An arginine on one of the helices of Cse2, a CRISPR-associated protein from Marichromatium, sits between an aromatic ring and two carboxylates of the starting binder, a 64-residue helical miniprotein. Several more arginines surround it, making this a strongly basic site. All structures and binding outcomes here are computed, not measured.

Target: MAKDTQSQDDDQMQEFRDLHARHAALPNGLQAELRRVDHPDTLRDCAGLYRLFPGVRPTDQQLRQAFLLPWCKEVESAQPLAQRCAEHIHERRIIQMARDTAPQDLIAFRRLLIHLHSQAPVGWLEVARLAQFWSDRCKRRFVEDFYLNLYSLDQGDAA

Starting binder: MSRPRLLAHLSDLAFDLIDELGGPDATAPRYVEAFKELYKRNPHPGSPAFREEARREVRRLRRQ

That central arginine is the target's Arg111. The binder's first helix runs past it and the target's Arg92, Arg93 and His115, while the second approaches the target's Asp38, Trp71 and Ile114. Every swap is in the binder, and each round is compared with the best so far, the working design.

Round 1 combines P4K and D12K. Pro4 only grazes the target's Glu87 and His88, whereas Asp12 forms salt bridges with its Arg92 and Arg93. The result is a large predicted loss, with no reliable pose. Lys12 would likely repel those arginines, though P4K may contribute.

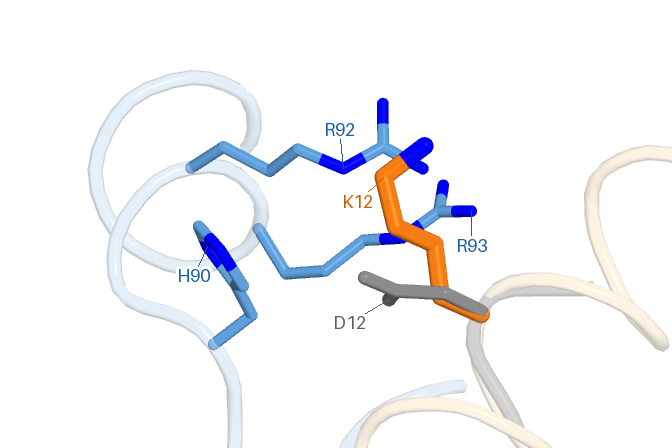
D12K laid onto the earlier pose near His90, Arg92 and Arg93, with the old side chain gray, the new one orange and target residues blue. Here and below, any dashes link polar atoms that lie close in one sampled model; the text counts only contacts that most of the models share.

Round 2 tries F15M and A26F. Phe15 rests against the target's Arg111 and Ile114, and Ala26 against its Trp71. Predicted affinity is essentially unchanged, so neither swap is kept. In a shifted pose, Met15 touches the target's Arg93, Arg111 and His115, and Phe26 stays on Trp71. Flexible, nonpolar methionine can plausibly stand in for the ring.

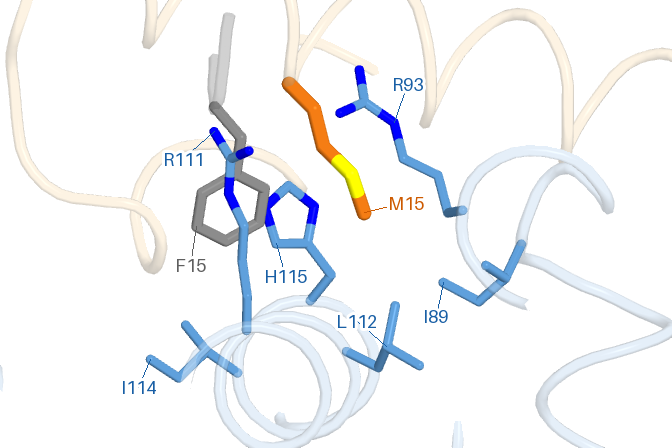
F15M among target Arg93, Arg111, Ile114 and His115.

In round 3, F15K replaces that same ring, and D19F replaces an aspartate salt-bridged to the target's Arg111. The predicted effect is strongly negative, and no convincing complex emerges. Arg111 would lose an acidic partner and gain a positive neighbor, both probably costly.

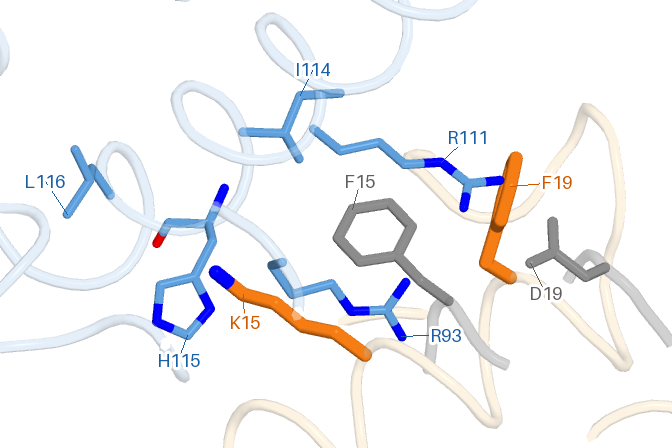
F15K and D19F laid onto the earlier pose near target Arg111 and Ile114.

Round 4 pairs D12Y, at the salt bridges to the target's Arg92 and Arg93, with F15E, at the contact with its Arg111 and Ile114. This is computed to be highly unfavorable, and the pose is uncertain. Even on a basic surface, acid may be no substitute for nonpolar packing, and tyrosine cannot form a salt bridge.

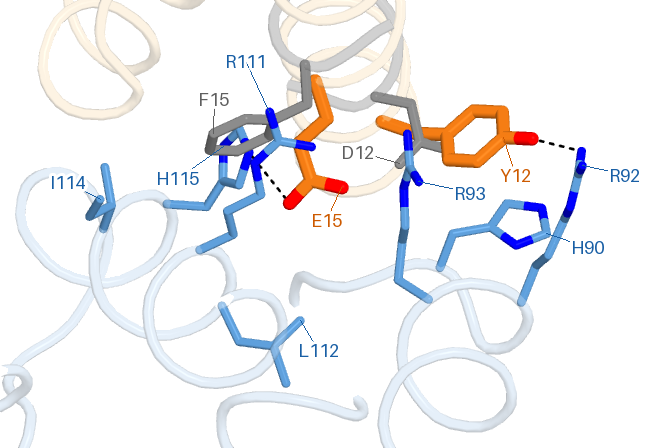
D12Y and F15E near target Arg92, Arg93, Arg111 and Ile114.

Round 5 makes S11V and F15H. Ser11 hydrogen-bonds to the target's His115, one helical turn from where Phe15 meets Arg111. Predicted affinity falls sharply, leaving no dependable pose. Valine lacks the hydroxyl and histidine is a smaller, more polar ring, so either could be responsible.

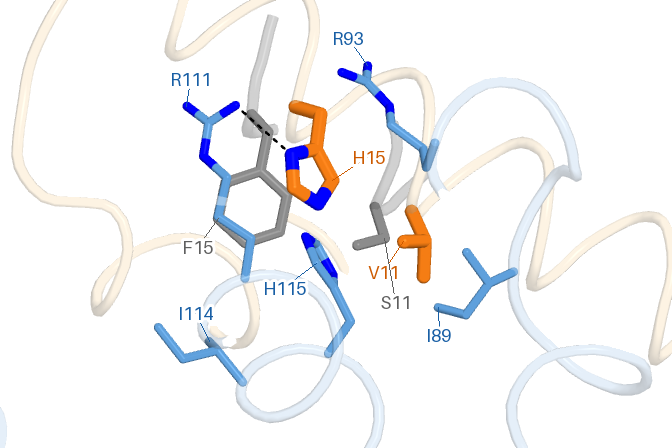
S11V and F15H near target Arg111, Ile114 and His115.

Round 6 lengthens two acids with D12E and D25E. Asp12 pairs with the target's Arg92 and Arg93. Asp25 pairs with its Arg111 and makes a backbone hydrogen bond to its Asp38, despite their like charges. A large predicted loss follows, without a credible pose. Charge is preserved, which suggests that reach matters at one of these positions at least.

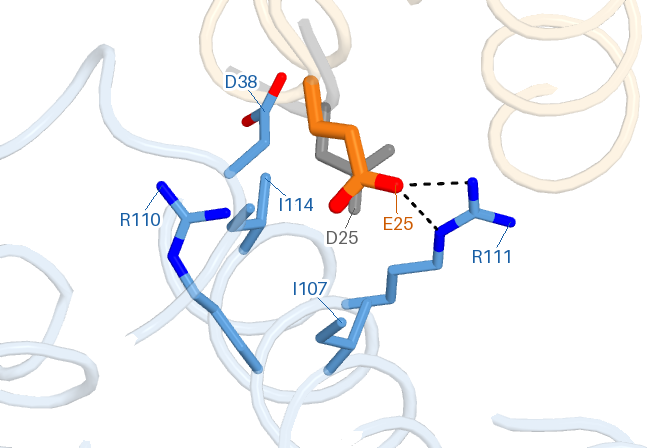
D25E near target Asp38, Arg110 and Arg111.

Round 7 brings A8V, D16I and D25W. Ala8 touches the target's Ile89, Asp16 pairs with its Arg92 and Arg93, and Asp25 with its Arg111. The predicted effect is heavily negative, and the binder cannot be placed with confidence. Losing two acids while adding bulk is a plausible cause.

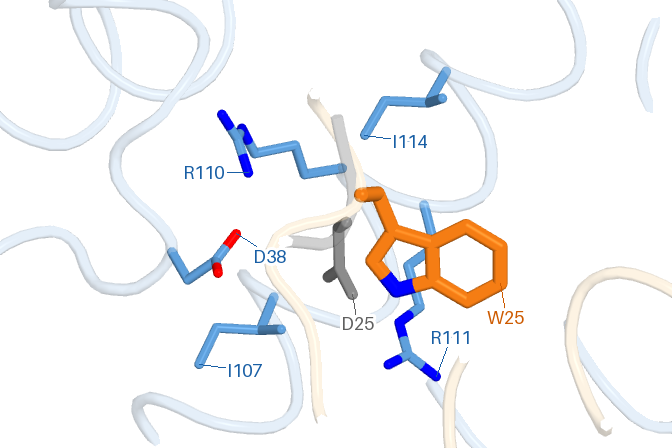
D25W laid onto the earlier pose near target Asp38 and Arg111.

Round 8 tests L7K and P29A, where Leu7 leans on the target's Gln119 and Pro29 on its Ile114. The predicted effect is neutral, and the working design stands. The binder shifts, with Lys7 just brushing the target's Glu87 and His88, and Ala29 its His115, Ser118 and Gln119. Neither original contact seems essential.

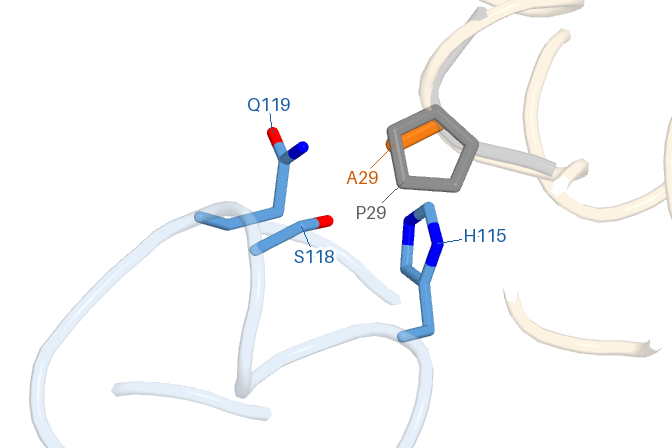
P29A, with the old binder laid onto the new pose, near target His115, Ser118 and Gln119.

Round 9 combines F15S and D25E, altering two residues that lie against the target's Arg111. Predicted affinity drops steeply, and no trustworthy pose is found. Serine would give up most of the ring's packing. Glu25 has now appeared in two large losses, though never alone.

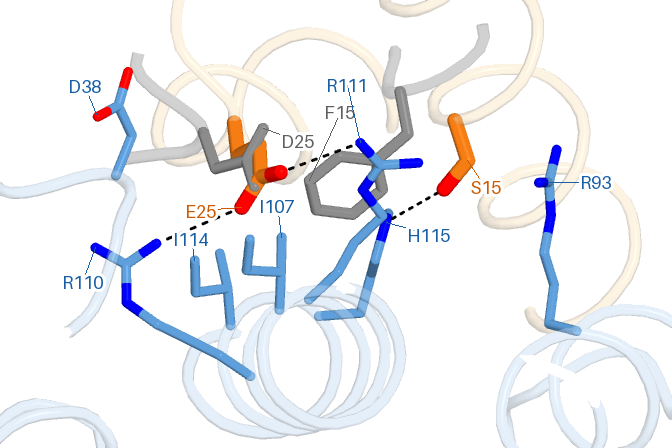
F15S and D25E near target Asp38, Arg111 and Ile114.

Round 10 tries D25Q and R59E. Asp25 sits between the target's Asp38 and Arg111, while Arg59, on the third helix, has no steady target contact. This gives a predicted gain and becomes the working design. Gln25 keeps the backbone bond to Asp38 and hydrogen-bonds to Arg111, and Glu59 still makes no lasting contact. Relief of repulsion from Asp38 could explain it, as could a more negative binder facing a basic site.

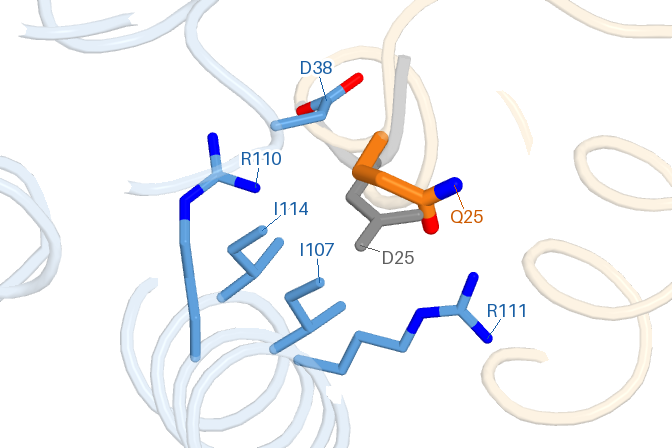
D25Q near target Asp38, Arg110 and Arg111.

Round 11 makes A8P, F15L and Q25Y. Ala8 now touches the target's His90, Phe15 its Arg111 and Ile114, and Gln25 its Asp38 and Arg111. The combination is computed to be very unfavorable, with no settled pose. Proline may disrupt the first helix, and tyrosine may be too bulky at 25.

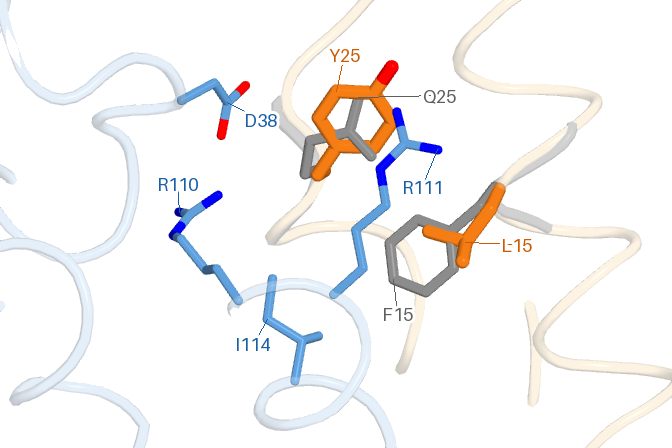
F15L and Q25Y laid onto the earlier pose near target Asp38, Arg111 and Ile114.

Round 12 introduces P24S and T27D. Pro24, in a loop, scarcely reaches the target's Asp38, and Thr27 has no steady partner. Predicted affinity rises, and both swaps join the working design. Ser24 hydrogen-bonds to Asp38 and Asp27 forms a salt bridge with the target's Arg36, although Gln25 loses its hydrogen bond to Arg111. Two nearly idle positions now have polar partners, which likely accounts for the gain.

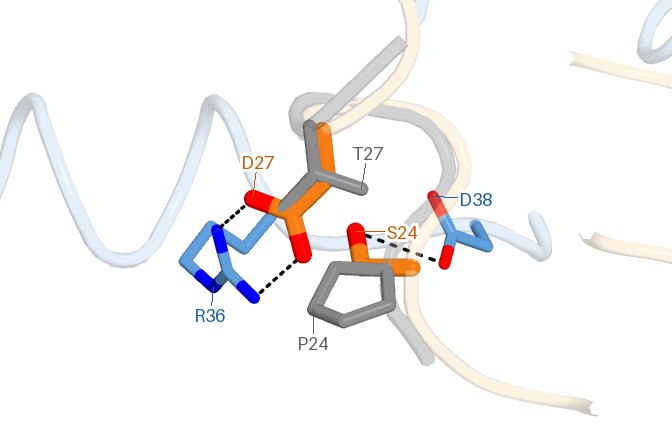
P24S and T27D beside target Arg36 and Asp38.

Round 13 applies D12N, F15D and D19Q. Asp12 engages the target's His90, Arg92 and Arg93, while Phe15 and Asp19 both meet its Arg111. There is a large predicted loss and no reliable pose. Amides cannot replace the salt bridges, and an acid at 15 probably cannot replace the packing.

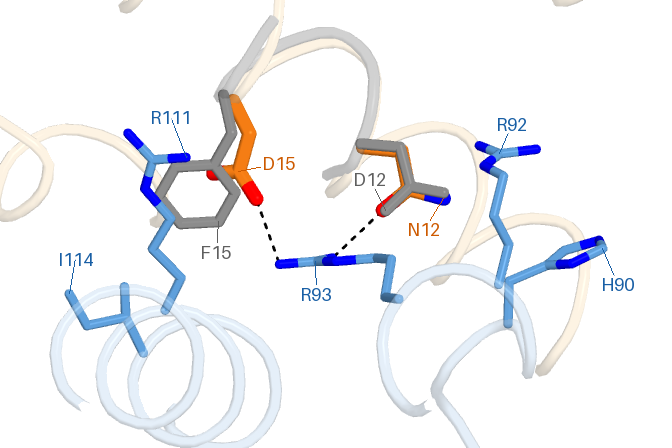
D12N and F15D near target Arg92, Arg93, Arg111 and Ile114.

Round 14 pairs F15L with Q25D, where both old residues touch the target's Arg111. Predicted affinity holds about level, so the working design stays. Leu15 lies against the target's Arg93 and Arg111, and Asp25 restores the salt bridge along with the like charge near Asp38. Leucine thus looks tolerable, pointing toward the other swaps in round 11.

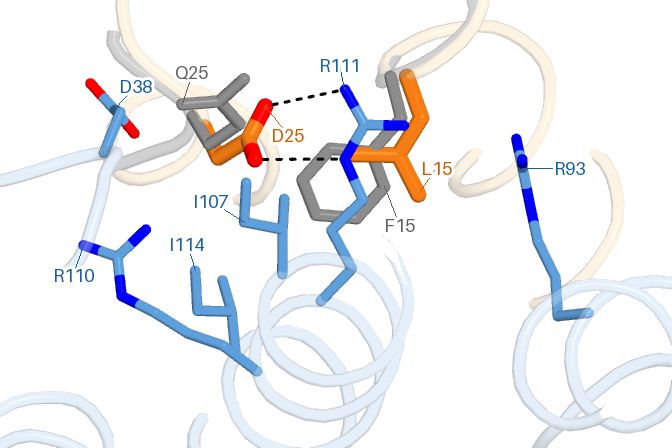
F15L and Q25D near target Asp38, Arg93 and Arg111.

Round 15 combines A8S, D12E and Q25D. Ala8 touches the target's His90, Asp12 its His90, Arg92 and Arg93, and Gln25 its Asp38 and Arg111. The predicted effect is positive, and all three are carried forward. Ser8 hydrogen-bonds to the His90 backbone, Glu12 lies along both arginines and pairs with Arg92, and Asp25 pairs with Arg111. The binder's Ser24 also gains a bond to the target's Arg36 backbone. These polar contacts may share the credit. With Glu12 accepted here, Glu25 becomes the likelier culprit in round 6.

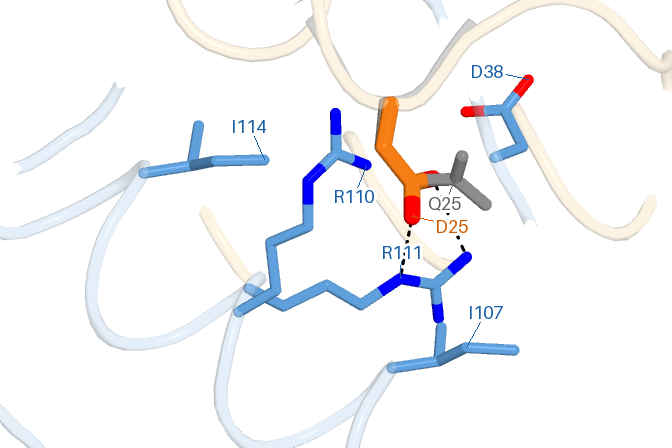
Q25D near target Asp38, Arg110 and Arg111.

Round 16 tries E12Q and F15I, changing the partner of the target's Arg92 and the ring on its Arg111 and Ile114. Predicted affinity falls a long way, and the swaps are dropped. In a shifted pose, Gln12 hydrogen-bonds to the target's Arg93 without a salt bridge, and Ile15 touches only Arg111. Lost charge and the poorer fit of a beta-branched side chain may both matter.

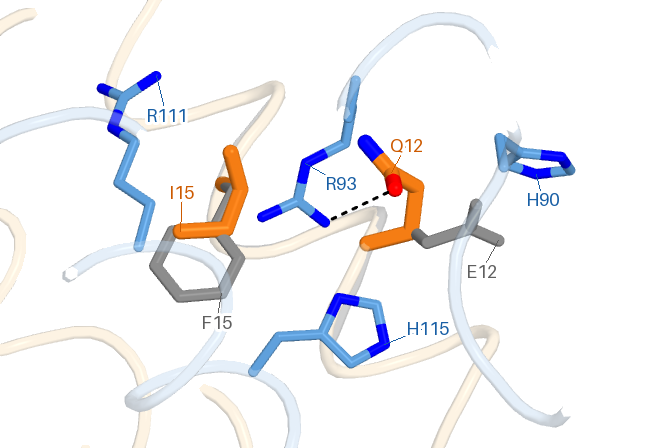
E12Q and F15I, with the old binder laid onto the new pose, near target His90, Arg93, Arg111 and His115.

The best design overall comes from round 15, carrying A8S, D12E, P24S, T27D and R59E. It shows a large predicted gain over the start and has a confidently modelled interface.

Final binder: MSRPRLLSHLSELAFDLIDELGGSDADAPRYVEAFKELYKRNPHPGSPAFREEARREVERLRRQ

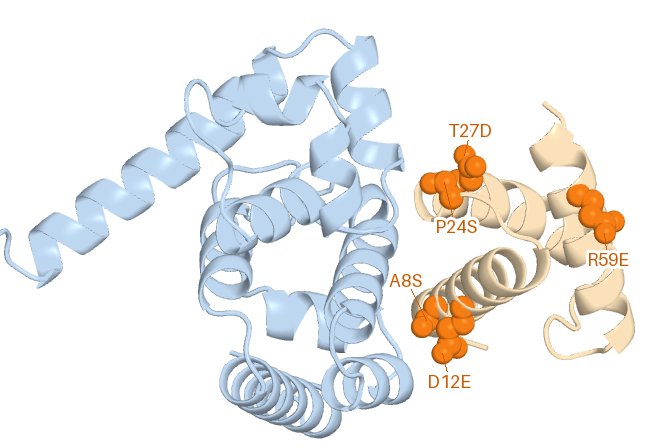
The final complex, with the target pale blue, the binder pale orange and side chains that differ from the start as orange spheres.

For this target, the predictions favor acids facing the arginines around a nonpolar center, though every swap was tested in combination. Binder position 12 suits Asp or Glu for the target's Arg92 and Arg93, position 19 keeps Asp for Arg111, and position 27 suits Asp for Arg36. Position 15 wants Phe against Arg111 and Ile114, with Met or Leu apparently tolerated, and position 25 takes Asp or Gln. Serines at 8, 11 and 24 supply hydrogen bonds to the target's His90, Arg93 and Arg36/Asp38, respectively. The predictions argue against removing the acid at 12 or 19, against polar, charged or beta-branched residues at 15, against Glu or large aromatics at 25, and against proline at 8.